# Fitting a nanobody to a viral glutaredoxin domain

A binder for this site has to cover exposed aromatic and aliphatic side chains while accommodating the charges and backbone polar groups beside them. The site spans helix, strand and loop on the target, a glutaredoxin domain-containing protein from a viral metagenome.

Target sequence: MDYLQPMDGIYTIYTRSGCSYCKMVMELLKHENPAVDEVCCDEYIAHSKPQFFQFIKQIAGKEHKTFPVVFLDREFIGGYTETKAFLEYLDTLPKS

Starting nanobody: EVQLVESGGGLVQAGGSLRLSCVASGIILEDNITAWYRQPPGNERDWVATIAHRLTLYADSVKGRFTVSRDNAKNTLYLQMNSLEPEDTATYYCWDHGHKIWGQGTLVTVSS

Predicted starting complex, target first:
């Protein structure tokens, strides 16, 4: 199974159908800069849920078995809670 | 319970290098947003660099010269500072966002 990789310079969000937190994180990020790329994982999970989450573990550098899975500039952020906390932290930093 | 202890500061000539360390206890740094800040003499505390999981962010003034990293086995945050300038003179603090706690600071003095 060839999985779409996280992209440079943008948010990449792995989602599934019926995921409330996936909708919430998409809303949280929809007006953010940089842009957002959503990867719907329904087919990945239908093929093999364990294999998909092994792929996530490899690229995240830690185990994460829930949706959404959020990356920024190819680097793992976490799920909804972690993304929200990260955006709140960014708002505390100088805008330059 | 939660403590951050910085070390590695000192006097260095302009153009030189230093590596700062921040040893954490009572928290797991890998699971948190942690950062380096600095306070130049007589000035406010300025953001320097942040690490969240493996994502790193830098203030424009240090980009390309400073590198933040983490050793998860030692629960230690590092700041590698290269090509130091007199403007980098400050007390450097590590910060854990989740617990809202600062370390005690370590003084870096860059002489010309």
């Amino acid at each position: 199974m060839d999985y779409l990789q996280p992209m440079d310079g943008i948010y990449t969000i792995y989602t599934r159908s019926g995921c409330s937190y996936c909708k919430m994180v998409m809303e949280l990020l929809k007006h953010e800069n940089p842009a957002v790329d959503e990867v719907c994982c329904d087919e990945y999970i239908a093929h093999s849920k364990p294999q998909f989450f092994q792929f996530i573990k490899q690229i995240a550098g830690k185990e994460h078995k829930t949706f959404p899975v959020v990356f920024l500039d190819r680097e793992f952020i976490g799920g909804y809670t972690e993304t929200k906390a990260f955006l709140e932290y960014l708002d505390t930093l100088p805008k330059s | 319970e939660v403590q951050l202890v910085e070390s590695g500061g000192g006097l260095v000539q302009a153009g030189g290098s230093l590596r700062l360390s921040c040893v954490a206890s009572g928290i797991i740094l890998e699971d948190n947003i942690t950062a380096w800040y600095r306070q130049p003499p007589g000035n406010e505390r300025d953001w320097v660099a942040t690490i969240a999981h493996r994502l790193t962010l830098y203030a424009d003034s240090v980009k390309g010269r400073f590198t933040v990293s983490r050793d998860n086995a030692k629960n230690t945050l590092y700041l590698q500072m290269n090509s130091l300038e007199p403007e980098d003179t400050a007390t450097y603090y590590c910060w854990d966002h989740g617990h809202k706690i600062w370390g005690q600071g370590t003084l870096v003095t860059v002489s010309s």

Numbering is sequential along each chain and follows no antibody scheme. All structures here are computed, so read every binding outcome as a prediction rather than a measurement.

At the start, the nanobody's CDR2 lies against target Glu75, Phe76, Ile77 and Phe86, and all three CDRs meet target Tyr89. Each trial makes one edit to the running best, which is initially this design.

## 1. Thr50Leu

The predicted effect of Thr50Leu is reduced target engagement relative to the running best. In CDR2, Thr50 both touches target Tyr89 and hydrogen-bonds to it. Leucine keeps the contact but has no hydroxyl, and binder Arg54 also loses its bond to the target's Ala60 backbone. Binder Tyr37 and Trp95 pick up interactions with Tyr89, apparently without making up the loss.

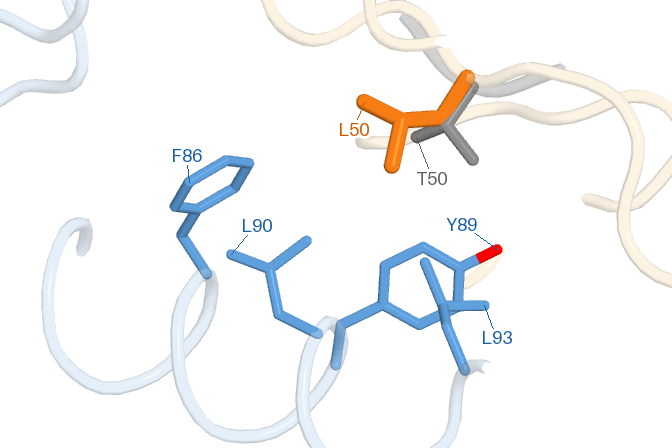
Thr50Leu, with the old side chain gray, the new one orange, and target Phe86, Tyr89, Leu90 and Leu93 blue. Each close-up shows one of several predicted models, with close polar atoms joined by dashes; the description keeps to bonds found in a majority of the models.

## 2. Leu55Ala

In this model, Leu55Ala appears to leave the binder far worse at binding the target. Leu55, in CDR2, rests against target Glu75, Ile77 and Phe86, bridging strand and helix. The alanine variant cannot be placed reliably. A methyl group is probably too small to fill that space.

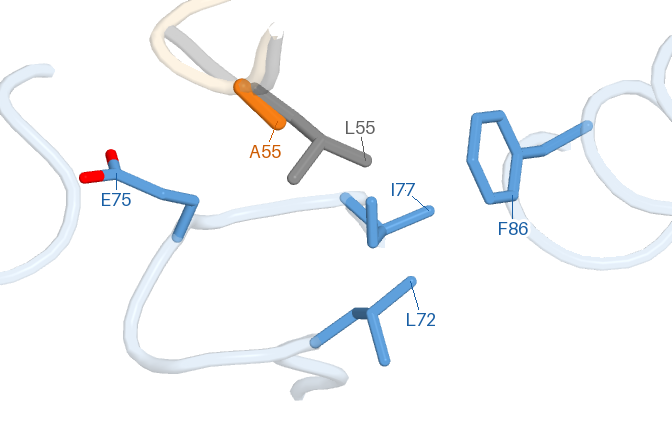
Leu55Ala overlaid on the earlier pose, with target Leu72, Glu75, Ile77 and Phe86.

## 3. Ala35Ile

With Ala35Ile in place, the target is predicted to be engaged far less well than by the running best. Ala35, in CDR1, only grazes target Tyr89, and isoleucine yields no dependable complex. Light contact need not mean spare room: the branched side chain may crowd the tyrosine or the binder's own residues.

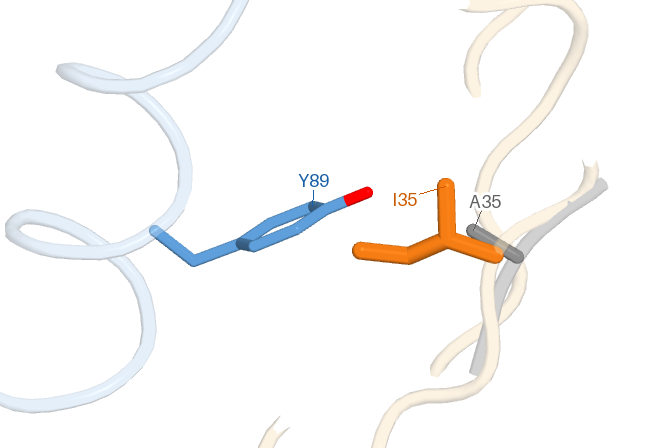
Ala35Ile overlaid on the earlier pose, beside target Tyr89.

## 4. Arg54Pro

The Arg54Pro variant, modelled with the target, is seemingly a much weaker binder. Arg54, in CDR2, forms a salt bridge with target Glu75 and hydrogen-bonds to the target backbone at Ile59 and Ala60. The variant has no convincing binding position. Proline offers neither a charge nor a hydrogen-bond donor, and its ring may also distort the loop.

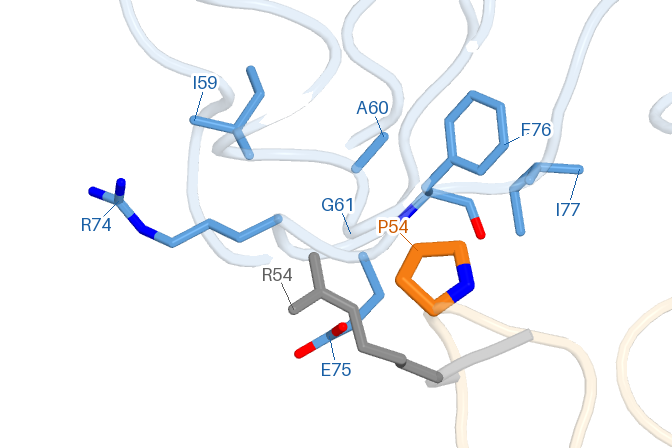
Arg54Pro overlaid on the earlier pose, near target Ile59, Ala60 and Glu75.

## 5. Leu55Lys

If Leu55Lys is made, the binder is expected to bind far worse. Lysine might in principle pair with target Glu75, but no trustworthy arrangement emerges. Binder Leu55 also touches target Ile77 and Phe86, and burying a charge against these nonpolar side chains probably costs more than an ion pair could repay.

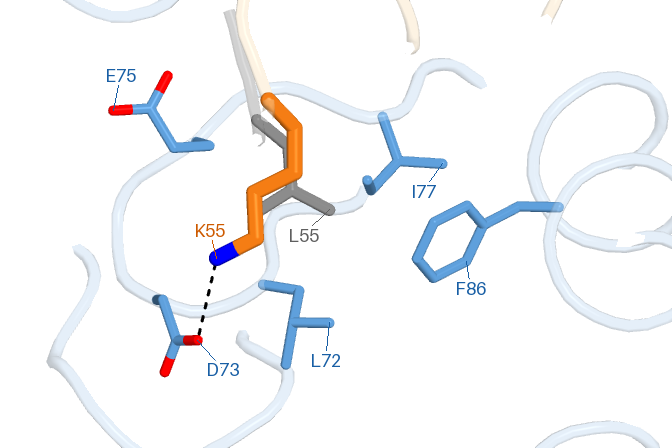
Leu55Lys among target Leu72, Asp73, Glu75, Ile77 and Phe86.

## 6. Gly98Glu

The Gly98Glu variant's predicted affinity rises above that of the running best. Neither glycine nor glutamate keeps a consistent contact with the target from this CDR3 position, so the contacts do not explain the gain. Replacing glycine may restrict the loop's motion, though that is conjecture. Gly98Glu is carried forward.

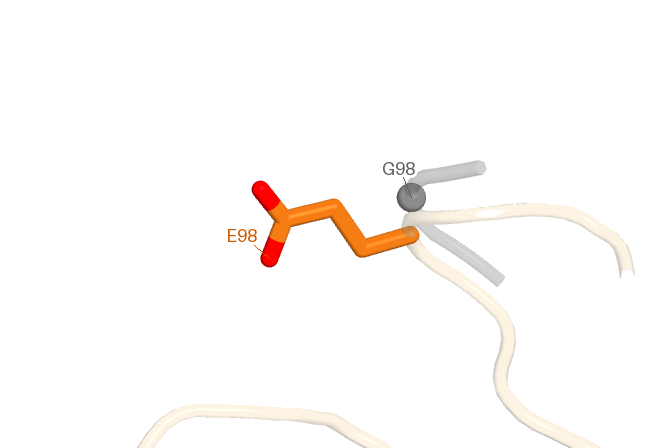
Gly98Glu, with no target residue near enough to be drawn.

## 7. Leu55Glu

The computed effect of Leu55Glu is sharply reduced engagement. In the new running best, binder Leu55 nestles against target Leu72, Glu75 and Phe86. With glutamate, the binding position becomes uncertain. Its carboxylate would face both nonpolar neighbours and the like charge of Glu75, a plausible double penalty.

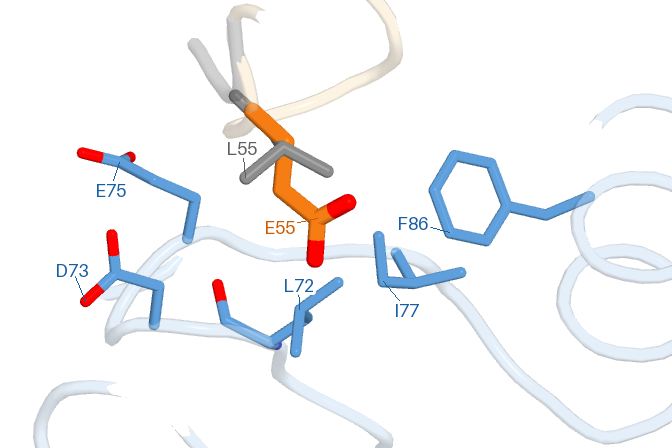
Leu55Glu overlaid on the earlier pose, with target Leu72, Asp73, Glu75, Ile77 and Phe86.

## 8. Ile33Leu

In this model, Ile33Leu appears to make binding much worse. Ile33, in CDR1, lies against both Phe86 and Tyr89 on the target helix. Leucine retains only Tyr89, and binder Ala52 loses touch with Phe86 as well. Since the two side chains are isomers, the position of the branch seems to matter beyond hydrophobicity alone.

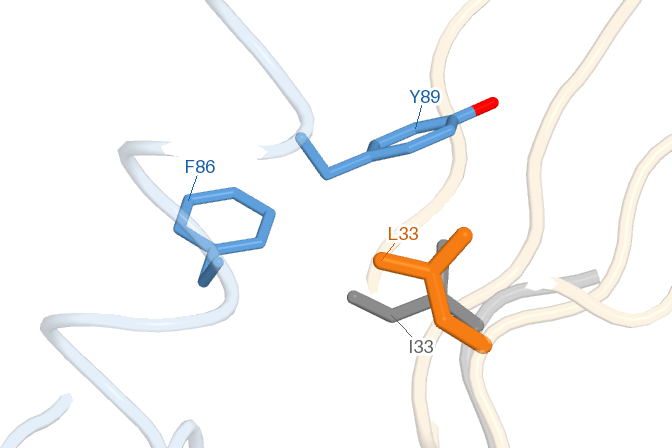
Ile33Leu beside target Phe86 and Tyr89.

## 9. His53Glu

With His53Glu in place, modelled engagement is far poorer than for the running best. His53, in CDR2, sets its ring against Phe76 and Ile77 on the target strand. The glutamate variant finds no well-defined placement. A flexible, strongly hydrated acid is probably a poor substitute for a flat ring on this surface.

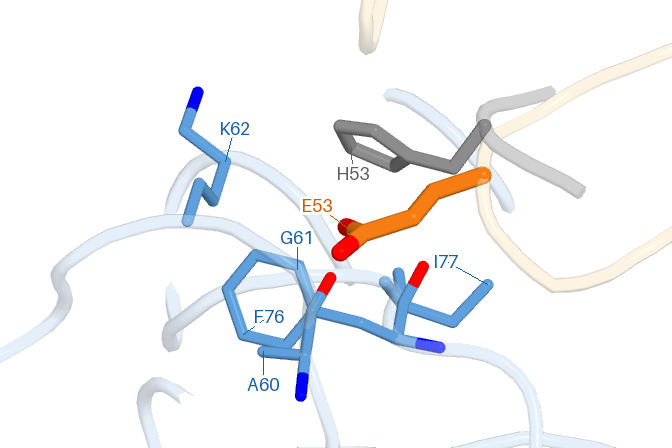
His53Glu overlaid on the earlier pose, near target Ala60, Lys62, Phe76 and Ile77.

## 10. Leu57Glu

Modelled with the target, the Leu57Glu variant seems a far weaker binder. In the running best, Leu57 of CDR2 merely brushes target Leu90 and Leu93, yet the edit leaves no credible complex. So little direct contact is at stake that the likelier cause is a charge brought up to a nonpolar patch.

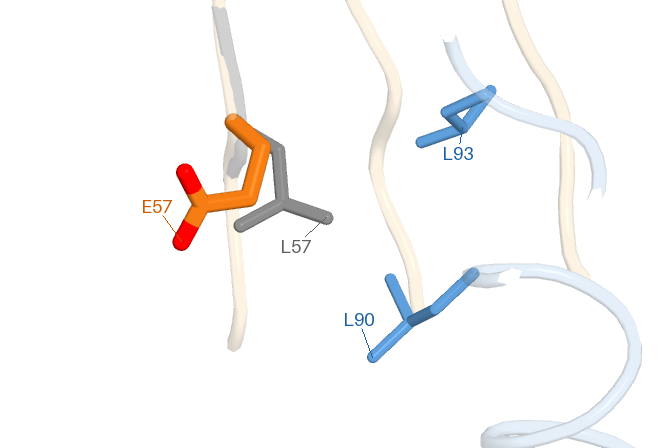
Leu57Glu overlaid on the earlier pose, with target Leu90 and Leu93.

## 11. Arg54Ile

If Arg54Ile is made, binding is predicted to be much worse. Binder Arg54 lies along target Glu75 and pairs with its charge, whereas the isoleucine variant cannot be positioned with any certainty. Isoleucine lacks proline's backbone ring but fares badly too, which points to the lost arginine chemistry as a shared cause.

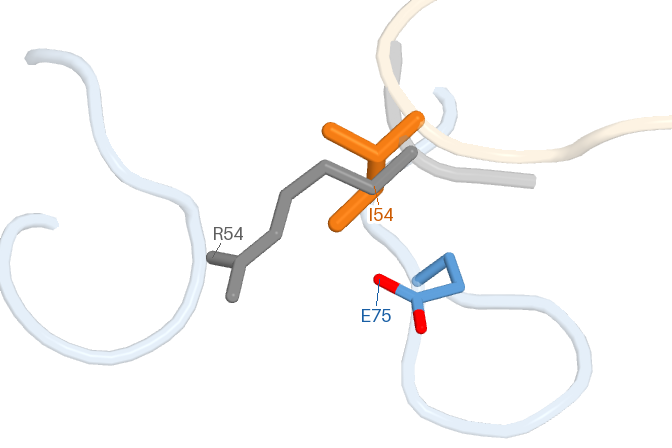
Arg54Ile beside target Glu75.

## 12. Ile33Val

The Ile33Val variant's computed affinity sinks far below that of the running best. Valine keeps the branching of binder Ile33 but is a carbon shorter, and it gives no reliable binding geometry. Taken with the leucine result, this suggests that spanning target Phe86 and Tyr89 takes both isoleucine's shape and its reach.

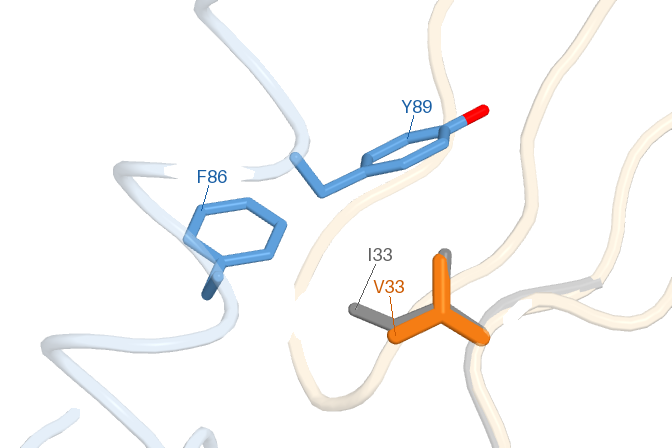
Ile33Val overlaid on the earlier pose, with target Phe86 and Tyr89.

## 13. His97Trp

The predicted effect of His97Trp is improved engagement relative to the running best. His97, in CDR3, contacts only target Tyr89. Tryptophan keeps that contact, extends to target Glu88 and Thr92, and hydrogen-bonds to the backbone of target Ala85. The indole probably helps by covering more of the helix while supplying a donor.

Elsewhere, binder His53 trades its contact with target Ile77 for a hydrogen bond to the target's Ala60 backbone. His97Trp joins Gly98Glu in the running best.

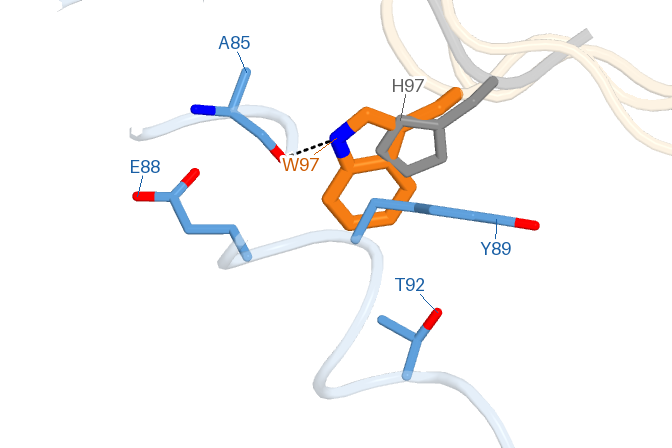
His97Trp with target Ala85, Glu88, Tyr89 and Thr92.

## 14. Leu55Val

In this model, Leu55Val appears to leave the binder worse at binding. Valine preserves the contacts with target Leu72, Glu75 and Phe86 and adds Ile77. Binder His53 also regains target Ile77, but parts from target Lys62, Phe76 and the Ala60 backbone. The shorter side chain may shift the loop. The penalty is milder than with alanine or a charged residue, consistent with a need for nonpolar bulk.

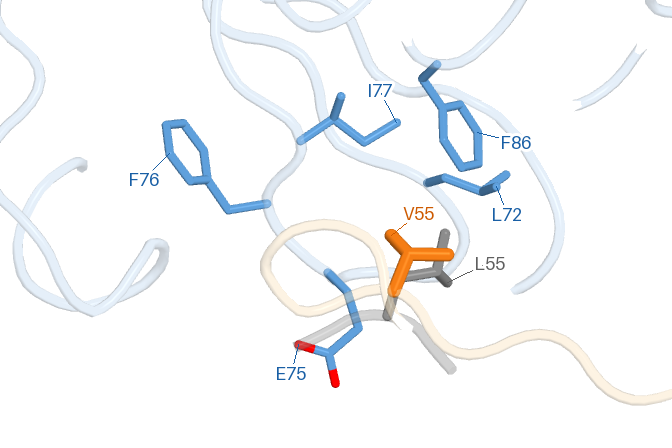
Leu55Val among target Leu72, Glu75, Phe76, Ile77 and Phe86.

## 15. Ile33Lys

With Ile33Lys in place, the target is expected to be engaged far more weakly than by the running best. The fit of binder Ile33 against target Phe86 and Tyr89 gives way to an unresolved complex. Unbranched and charged, lysine probably matches neither the shape nor the polarity of this spot.

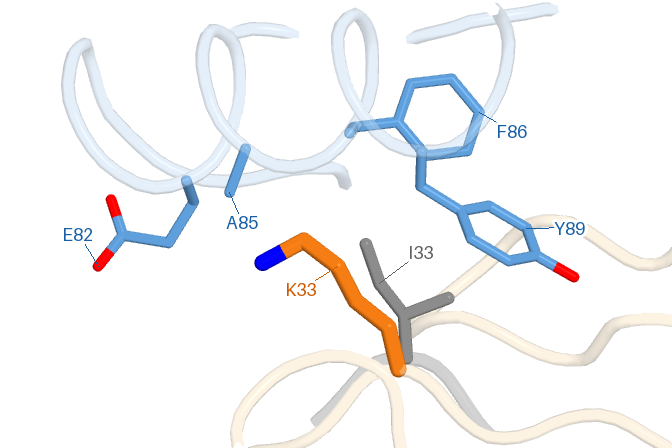
Ile33Lys overlaid on the earlier pose, with target Glu82, Ala85, Phe86 and Tyr89.

## 16. Ala52Phe

The Ala52Phe variant, modelled in complex with the target, is seemingly a stronger binder. Ala52, in CDR2, reaches only target Phe86, while phenylalanine also meets target Ile77, plausibly filling nonpolar space between helix and strand.

Next door, binder His53 leaves target Ala60 and Lys62, settles against Ile77 and hydrogen-bonds to its backbone, which may contribute. Ala52Phe is carried forward.

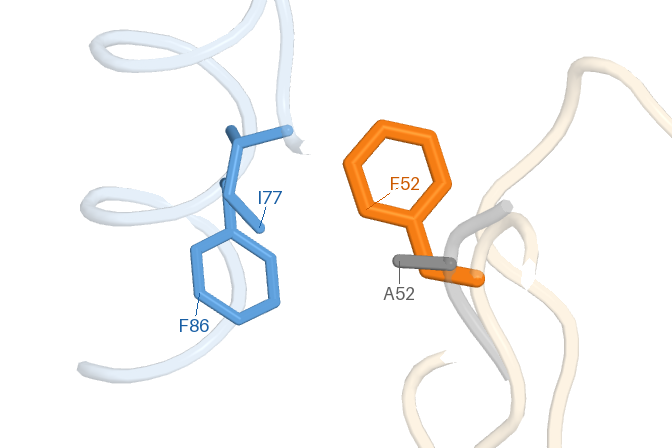
Ala52Phe beside target Ile77 and Phe86.

## 17. Phe52Asp

If Phe52Asp is made, the binder is predicted to bind far worse. The edit removes the ring that lies against target Ile77 and Phe86, and no dependable placement remains. Aspartate would probably leave that space unfilled and shed water without finding a charged partner. Phe52 stays.

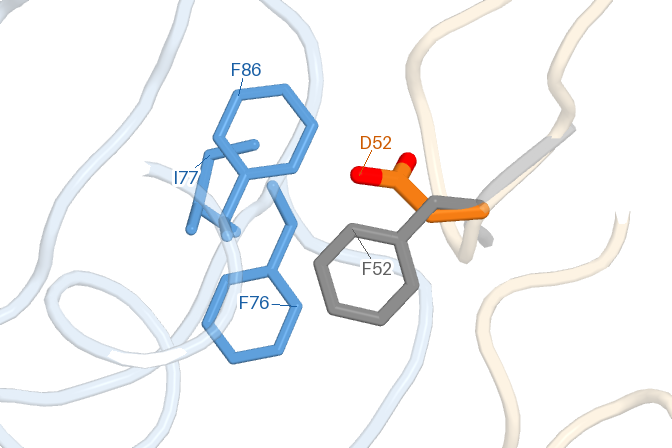
Phe52Asp overlaid on the earlier pose, with target Phe76, Ile77 and Phe86.

## The overall best design

The best design combines Ala52Phe/His97Trp/Gly98Glu. It is predicted to bind far better than the starting nanobody, and its interface is modelled with confidence.

Final sequence: EVQLVESGGGLVQAGGSLRLSCVASGIILEDNITAWYRQPPGNERDWVATIFHRLTLYADSVKGRFTVSRDNAKNTLYLQMNSLEPEDTATYYCWDWEHKIWGQGTLVTVSS

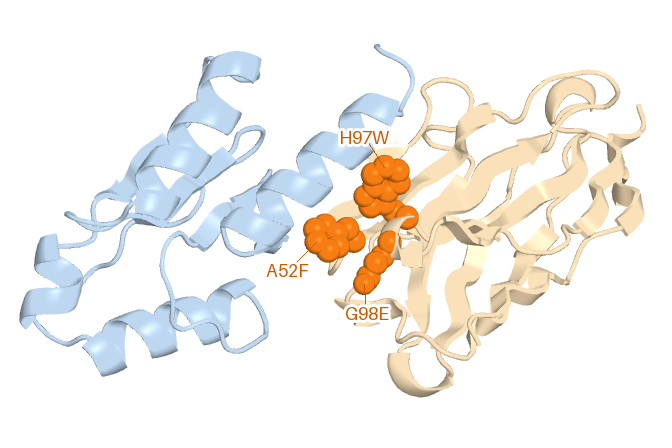
The whole final complex, with the target pale blue, the binder pale orange, and the side chains from Ala52Phe/His97Trp/Gly98Glu as orange spheres.

## What this target wants from a binder

The predictions favor a closely fitted nonpolar core over target Ile77, Phe86 and Tyr89. On the binder, that means isoleucine at 33, leucine at 55, and large aromatics at 52 and 97. Binder Leu57 adds contact with Phe86, and framework Trp47, which is untested, covers target Leu93 and Pro94.

Around that core they favor matched polar groups: binder Thr50 for target Tyr89, binder His53 for the target strand at Phe76 and Ile77, and binder Arg54 for target Glu75 and nearby backbone. Binder Asp31, also untested, pairs with target Lys62. Glutamate is preferred to glycine at binder position 98, for reasons that remain unclear.

The predictions argue against lysine at binder position 33, acids at 52, 53 or 57, either charge at 55, isoleucine's bulk at 35, and giving up Arg54. Even conservative swaps at 33 and 55 weaken modelled binding, so side chains there should be chosen for shape as well as hydrophobicity.